# Swap by swap: a minibinder against the ribonuclease P protein component

The target is the ribonuclease P protein component.

Target sequence: MQFTESLKKNFQFRHVYQKGKSIANRHLVLYMVKNGTHDHNRLGISVSKKVGKSVVRSHVTRLIRESYRSMEEEVKSGYDFVVIARVSCAAASYHEVCRSLRHLFKKQQLLLSASERKDRQEKSEAGRKEEKEEGTQ

Starting binder sequence: VVTEREEREAMQELPDEHDAALTAAEEFAREHGIPVEDAYAAVARIFKRLWKRLFRLIDEANQ

Predicted starting complex, target first:
Amino acid sequence: MQFTESLKKNFQFRHVYQKGKSIANRHLVLYMVKNGTHDHNRLGISVSKKVGKSVVRSHVTRLIRESYRSMEEEVKSGYDFVVIARVSCAAASYHEVCRSLRHLFKKQQLLLSASERKDRQEKSEAGRKEEKEEGTQ
Amino acid sequence: VVTEREEREAMQELPDEHDAALTAAEEFAREHGIPVEDAYAAVARIFKRLWKRLFRLIDEANQ
Repeated sequence: MQFTESLKKNFQFRHVYQKGKSIANRHLVLYMVKNGTHDHNRLGISVSKKVGKSVVRSHVTRLIRESYRSMEEEVKSGYDFVVIARVSCAAASYHEVCRSLRHLFKKQQLLLSASERKDRQEKSEAGRKEEKEEGTQ
Repeated sequence: VVTEREEREAMQELPDEHDAALTAAEEFAREHGIPVEDAYAAVARIFKRLWKRLFRLIDEANQ
């Protein structure tokens, strides 16, 4: 993941739960809090024992992580997230998880527009290139 | 006194309780013709307060 680190430590999860806000839908709960930066995010994933045995929980964790990776370039920077898998995730497909996650991000206005993503991408690339690519007079 | 282990265990249990509350709220909303998204928002507000209060109690117990 290009813009996102993992949440690993108990105090990081605590901070998101204690200071953040949450939104839910059928499959997921999303907690979010600003992290004081403008250039990176953190992501934690919580999957309860009620979702299933270790193999099922690991599968669901991977589905959520892959769903986030597929939209990471669209996600606004400067947030710490925790995604909680609801019990219904045990039987959910990747497509269903991905739609569910995107729905929560969209509803919380955490997604950049296409023009905003392009602007962020160009700014990053300009730091590596010294010439204009579009040629002008 | 609440240990780091006990706090970690509680933090694992609260996500399960959040889901259980959402399930109950869904059933209530469907039964009474309430938009399910309004029920979800209500649960979110309750759990925001719950997390604040629980961590305050943990901190006070550890003083």

Every structure and every effect on binding described here is computed rather than measured.

## M11->R + H18->K + A44->S

On the binder's first helix, M11 rests against target N10, F13 and R14, while H18 contacts target V29 and hydrogen-bonds to Y31. A44, on the second helix, only grazes target S22. Together, the swaps are expected to hurt, so the starting design remains the parent sequence.

R11 hydrogen-bonds to target N10 and lies against F13 and Y17, K18 bonds to target S22 and Y31, and S44 makes little contact. Elsewhere, binder E26 loses its salt bridge to target R86, and binder W51 its hydrogen bond to target Y31. Those losses may outweigh the new bonds, but no single swap can be blamed.

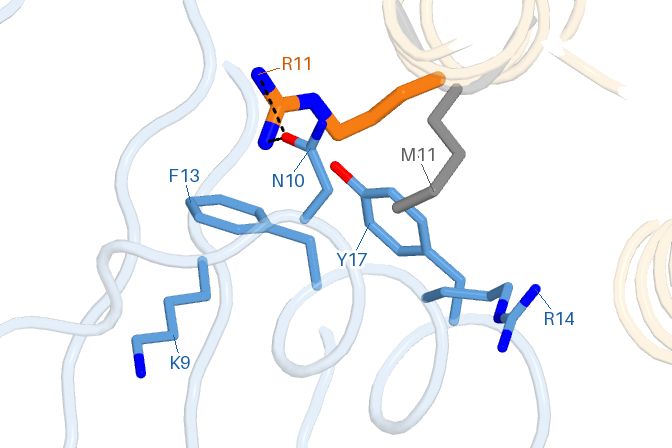
M11->R near target N10, F13, R14 and Y17, with the old side chain in gray, the new one in orange and target residues in blue. The close-ups each come from a single predicted structure, whose polar contacts are dashed; the description keeps to bonds found in a majority of the models.

## D16->G

Binder D16, in the first helix, sits against target S48 and hydrogen-bonds to it. The predicted effect is positive, and G16 joins the parent sequence.

Glycine only brushes target S48 and K50, but binder E17 gains a salt bridge to K50 and binder P15 reaches target S46. Removing the aspartate may let this stretch settle closer, or spare the cost of partly burying a charge.

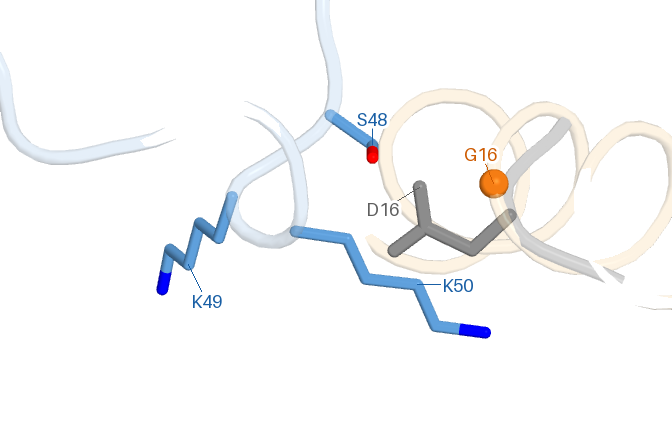
D16->G beside target S48, K49 and K50.

## Q12->L

Q12, in the binder's first helix, has only glancing contact with target S46 and S48. Predicted binding is about the same with leucine, and the swap is not kept. L12 merely skims target S48, so it probably buries too little surface to matter.

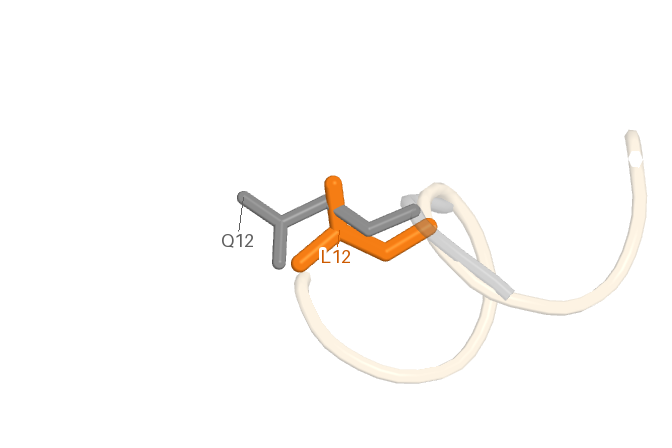
Q12->L, with no target residue close enough to be drawn.

## M11->E + E26->G + W51->Y

Binder M11 covers target N10, F13, R14 and Y17, and binder E26 pairs with target R86. On the second helix, W51 lies against target Y17 and Y31, hydrogen-bonding to the latter. This variant is predicted to bind far worse and is dropped.

E11 hardly reaches target N10, G26 has no lasting contact, and Y51 touches both tyrosines without the hydrogen bond. Losing nonpolar packing, a salt bridge and a hydrogen bond at once plausibly explains the result, though their shares cannot be separated.

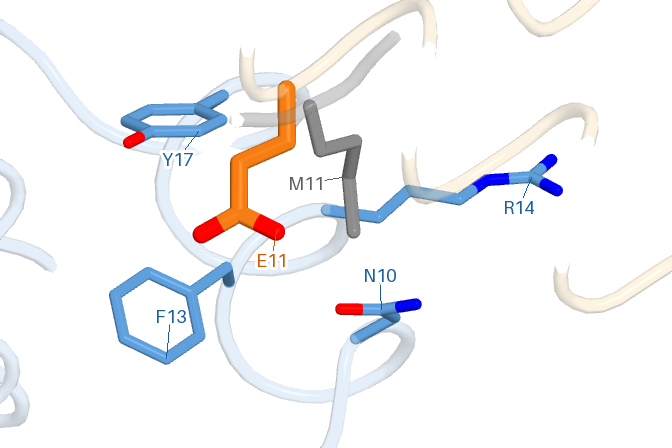
M11->E with target N10, F13, R14 and Y17.

## A44->H

Binder A44 is just within reach of target S22. Histidine here brings a predicted loss, so alanine stays.

H44 presses against target K21 and S22 and hydrogen-bonds to the serine's side chain and backbone. The added contacts do not explain the loss. Perhaps the space is tight, or stripping water from the polar ring costs more than its bonds return.

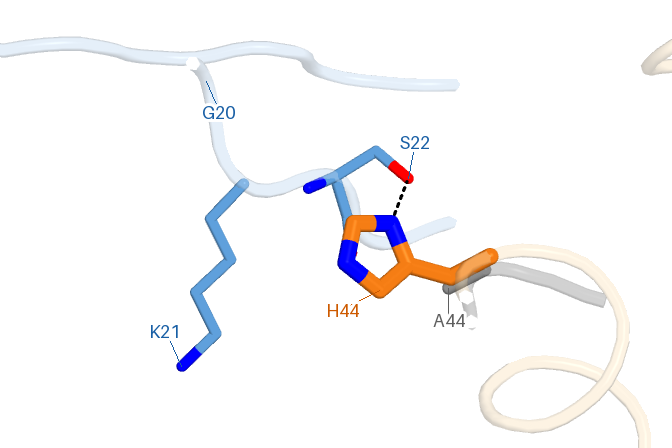
A44->H next to target G20, K21 and S22.

## E37->D

E37, on the binder's second helix, forms a salt bridge with target K107. The swap is expected to make little difference, and the parent sequence keeps glutamate.

D37 makes the same bridge, and binder K48 gains a hydrogen bond to the backbone of target G20. The negative charge seems to serve equally well on either length of side chain.

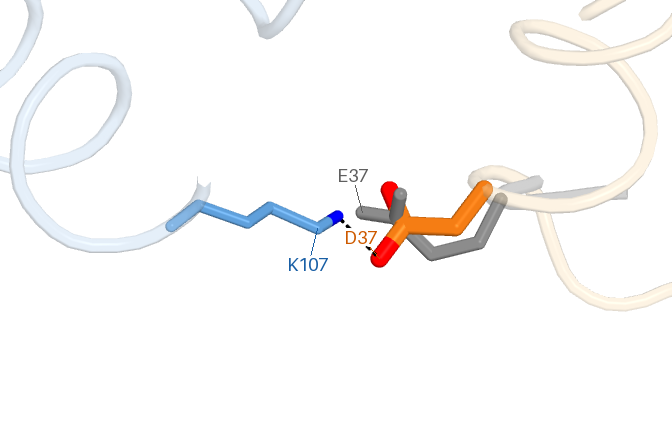
E37->D with target K107.

## M11->S + P15->M + K52->H

Binder M11 occupies the target patch around F13, P15 contacts target S46 and I84, and K52 on the second helix grazes target Q18. The predicted effect is neutral, and none of these swaps is carried forward.

S11 lets go of the target, M15 keeps the proline's partners and adds target Y17, and H52 remains marginal. Binder F55 also reaches that tyrosine. Extra packing there may offset the loss at position 11, so a neutral total need not mean that each swap is harmless.

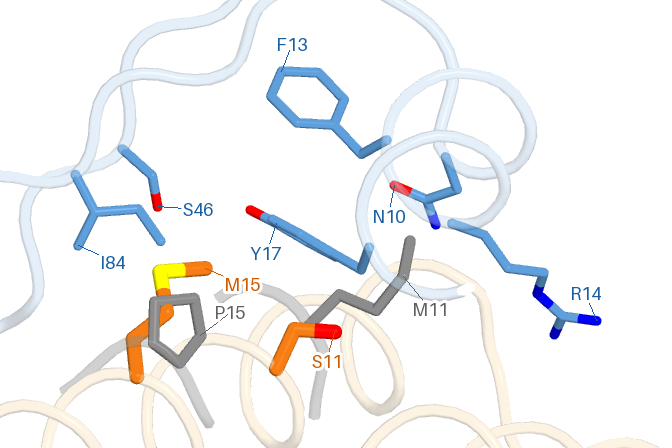
P15->M + M11->S among target N10, F13, R14, Y17, S46 and I84.

## D19->M

In the first helix, binder D19 forms a salt bridge with target R86 and a hydrogen bond to the backbone of V87. Predicted binding holds level, and the aspartate stays.

M19 gives up those polar bonds but lies along target K50, V51, R86 and V87. Packing by a flexible nonpolar chain apparently makes up the difference.

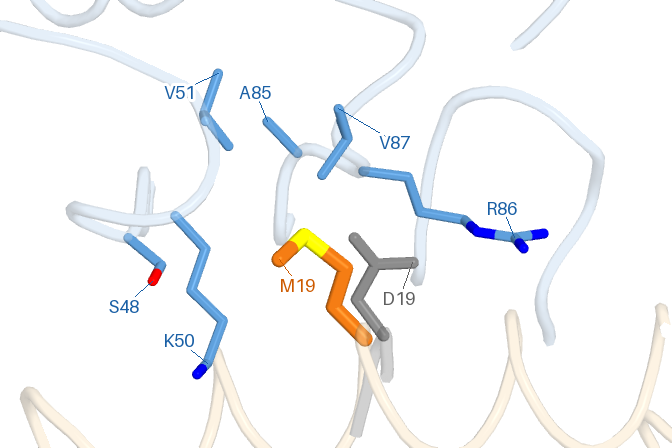
D19->M with target K50, V51, R86 and V87.

## Y40->R

Y40, on the binder's second helix, rests on target A24 and N25 and hydrogen-bonds to R86. The variant is predicted to bind better and becomes the parent sequence.

R40 keeps contact with target N25 but puts a positive charge near target R86, which would ordinarily be unfavorable. These contacts do not account for the gain.

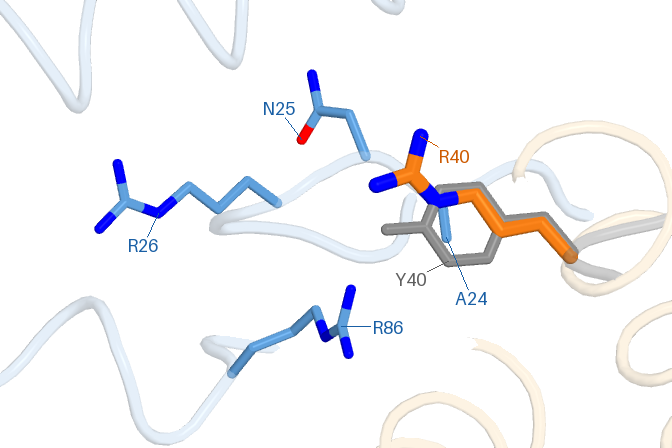
Y40->R near target A24, N25, R26 and R86.

## M11->Q

This swap alters only binder M11, which lies across target N10, F13, R14 and Y17. It is expected to hurt, so methionine is retained.

Q11 hydrogen-bonds to the backbone of target N10 and still touches F13, but loses R14 and Y17. Glutamine is about as long as methionine, which suggests that this partly aromatic patch prefers a nonpolar side chain.

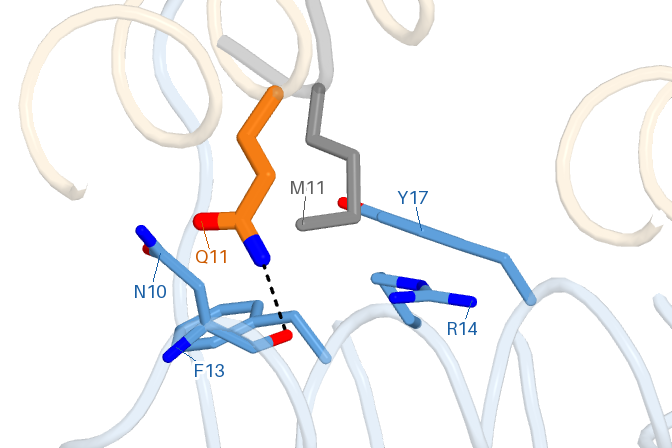
M11->Q against target N10, F13, R14 and Y17.

## E7->H

Near the start of the first helix, binder E7 makes a salt bridge with target R14. The predicted effect is negative, leaving the parent sequence unchanged. H7 finds no stable partner, and a mostly uncharged histidine probably cannot replace the acid's attraction to arginine.

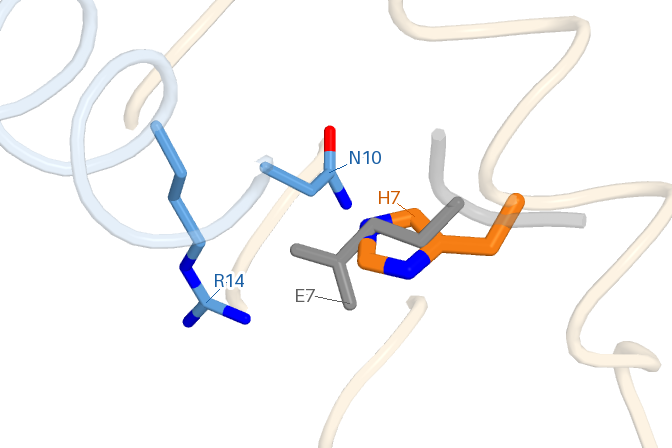
E7->H with target N10 and R14.

## D19->W

Tryptophan replaces the binder aspartate that bonds to target R86 and the V87 backbone. The result is a large predicted loss, and the swap is discarded.

W19 turns to target A24, V29 and Y31 and hydrogen-bonds to Y31, while binder H18 loses its hold on both V29 and Y31. Where flexible methionine stays beside target R86, the bulky ring seems to abandon that site and displace a useful neighbor.

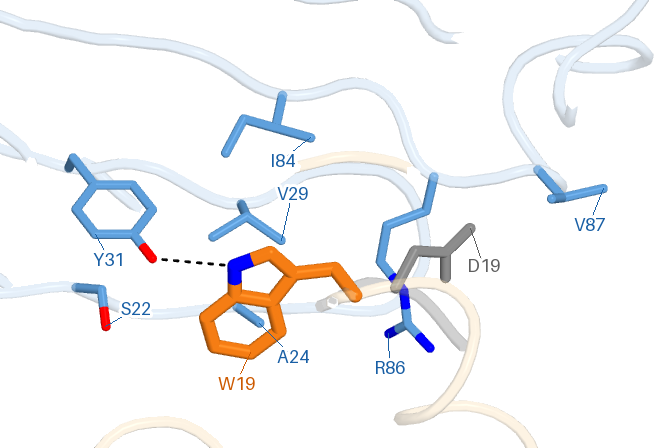
D19->W among target A24, V29, Y31, R86 and V87.

## A44->T

Binder A44, in faint contact with target S22, becomes threonine. This is expected to hurt badly, and alanine remains.

T44 sits more firmly against the serine, but binder P15 loses target Y17 and binder H18 loses target V29. Taken with the histidine variant, this suggests that added bulk here disturbs how the binder seats, with a branch close to the backbone especially hard to accommodate.

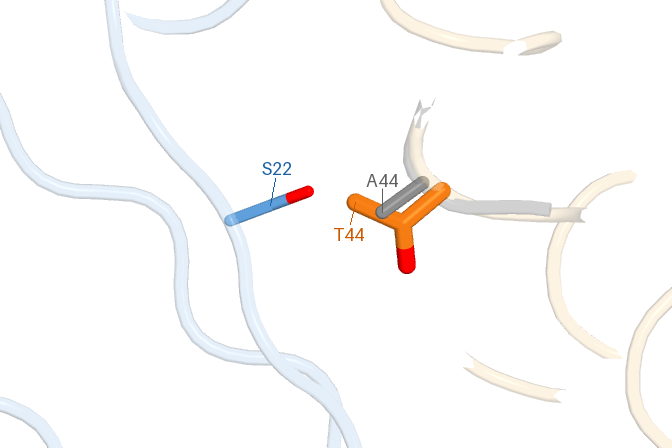
A44->T beside target S22.

## P15->V + E17->R + E37->D

In the parent sequence, P15 contacts target Y17, S46 and I84, E17 pairs with target K50, and E37 now scarcely reaches target K107. The combination gives a predicted gain, and all three swaps are carried forward.

V15 keeps target Y17 and I84, R17 has no persistent contact, and D37 restores the bridge to target K107. Valine may steady the first helix by supplying the backbone hydrogen bond that proline cannot. E37->D alone is neutral on an earlier parent whose bridge is intact, so its share here is unknown, and no one swap earns the credit.

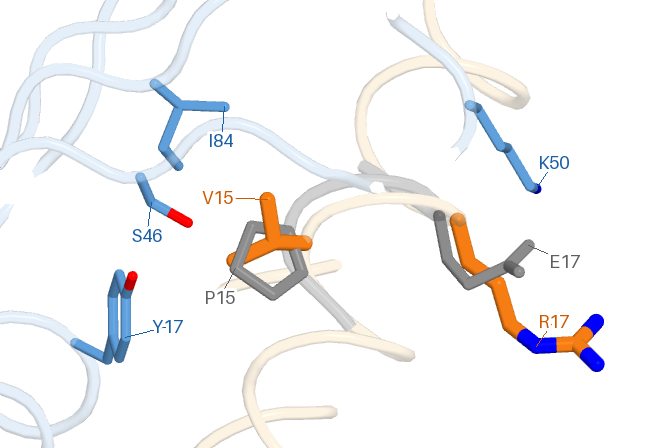
P15->V + E17->R with target Y17, S46, K50 and I84.

## Q12->F

Binder Q12 lightly brushes target S46, V47 and S48. Phenylalanine is predicted to bind about equally well and is not adopted.

F12 lies against the target stretch V47, S48 and K49. Since leucine also changes little, this probably exposed edge seems to offer scant reward for nonpolar surface.

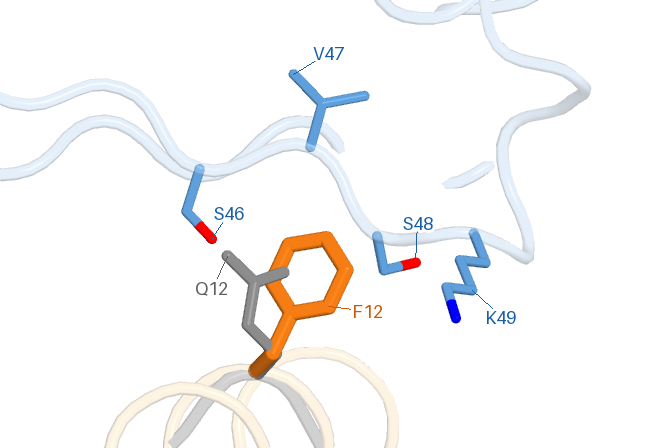
Q12->F alongside target S46, V47, S48 and K49.

## R8->V

R8, early in the binder's first helix, just skims target N10. There is no clear predicted gain or loss, so arginine stays.

V8 settles against that asparagine and binder E7 gains a hydrogen bond to it, while binder E4 loses its backbone bond there. The exchanges may simply cancel.

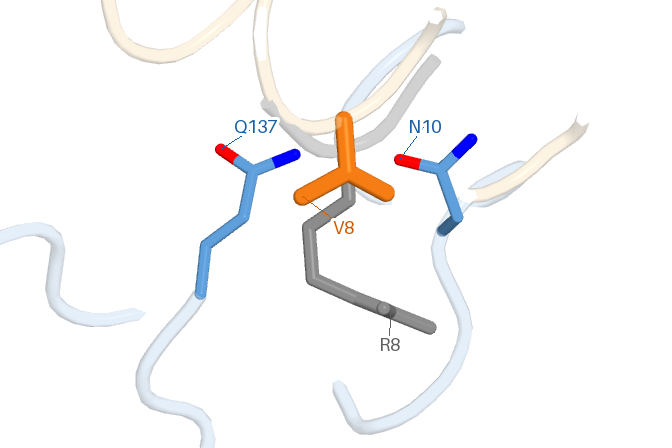
R8->V with target N10 and Q137.

## L22->A + A44->V + D59->L

Binder L22, in the first helix, contacts target A24 and R86. In the second, A44 grazes target S22 and D59 forms a salt bridge with target R14. The predicted effect is strongly negative, and the variant is set aside.

A22 retains only a trace of contact with target R86, V44 presses on target S22, and L59 has no stable partner. Binder M11, V15 and H18 also lose interactions with target R14, Y17 and Y31, respectively. Valine may crowd the interface as threonine seems to, but the lost leucine packing and salt bridge could matter as much.

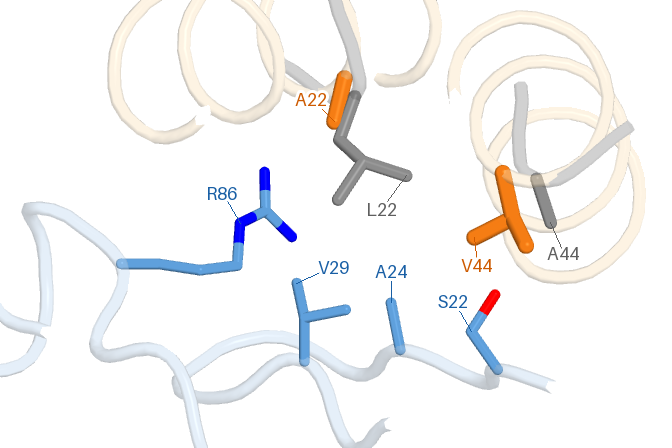
L22->A + A44->V near target S22, A24, V29 and R86.

## The final design: P15->V + D16->G + E17->R + E37->D + Y40->R

The best design overall is predicted to bind far better than the start, and its interface is modelled with confidence.

Final binder sequence: VVTEREEREAMQELVGRHDAALTAAEEFAREHGIPVDDARAAVARIFKRLWKRLFRLIDEANQ

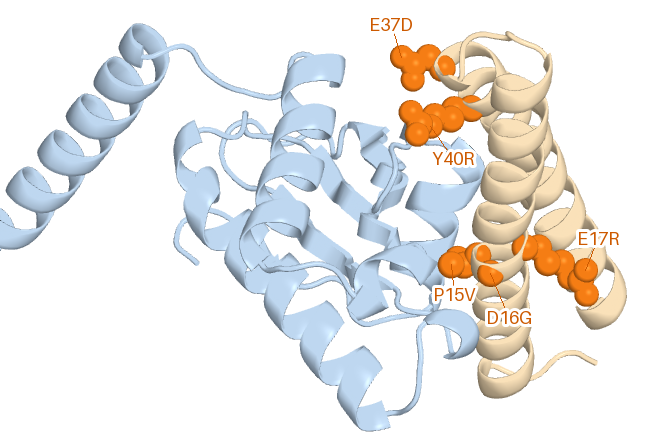
The whole final complex, with the target in pale blue, the binder in pale orange and side chains that differ from the start as orange spheres.

## What this target wants from a binder

The predictions favor a nonpolar and aromatic center. Binder M11 covers the patch around target F13 and Y17, V15 meets target Y17 and I84, and L22 rests on target A24 and R86. Binder H18 and W51 both hydrogen-bond to target Y31, while F55 lies against target R14 and Q18. Of these positions, only 11 is tested alone, so the others rest on modelled contacts and combined swaps.

Around that center, the models favor acids facing the target's basic residues: binder D19 and E26 at target R86, D37 at target K107, and D59 at target R14. Binder E7 is preferred over histidine, although its salt bridge is absent from the final model. Methionine is tolerated at binder position 19, and the swaps tried at 8 and 12 matter little. Binder G16 and R40 each bring a predicted gain, the latter for no evident reason.

The predictions argue against enlarging binder A44, putting tryptophan at 19, or trading M11 for a polar or charged residue without compensating packing. A new contact appears to be of little use when it unseats those the binder already has.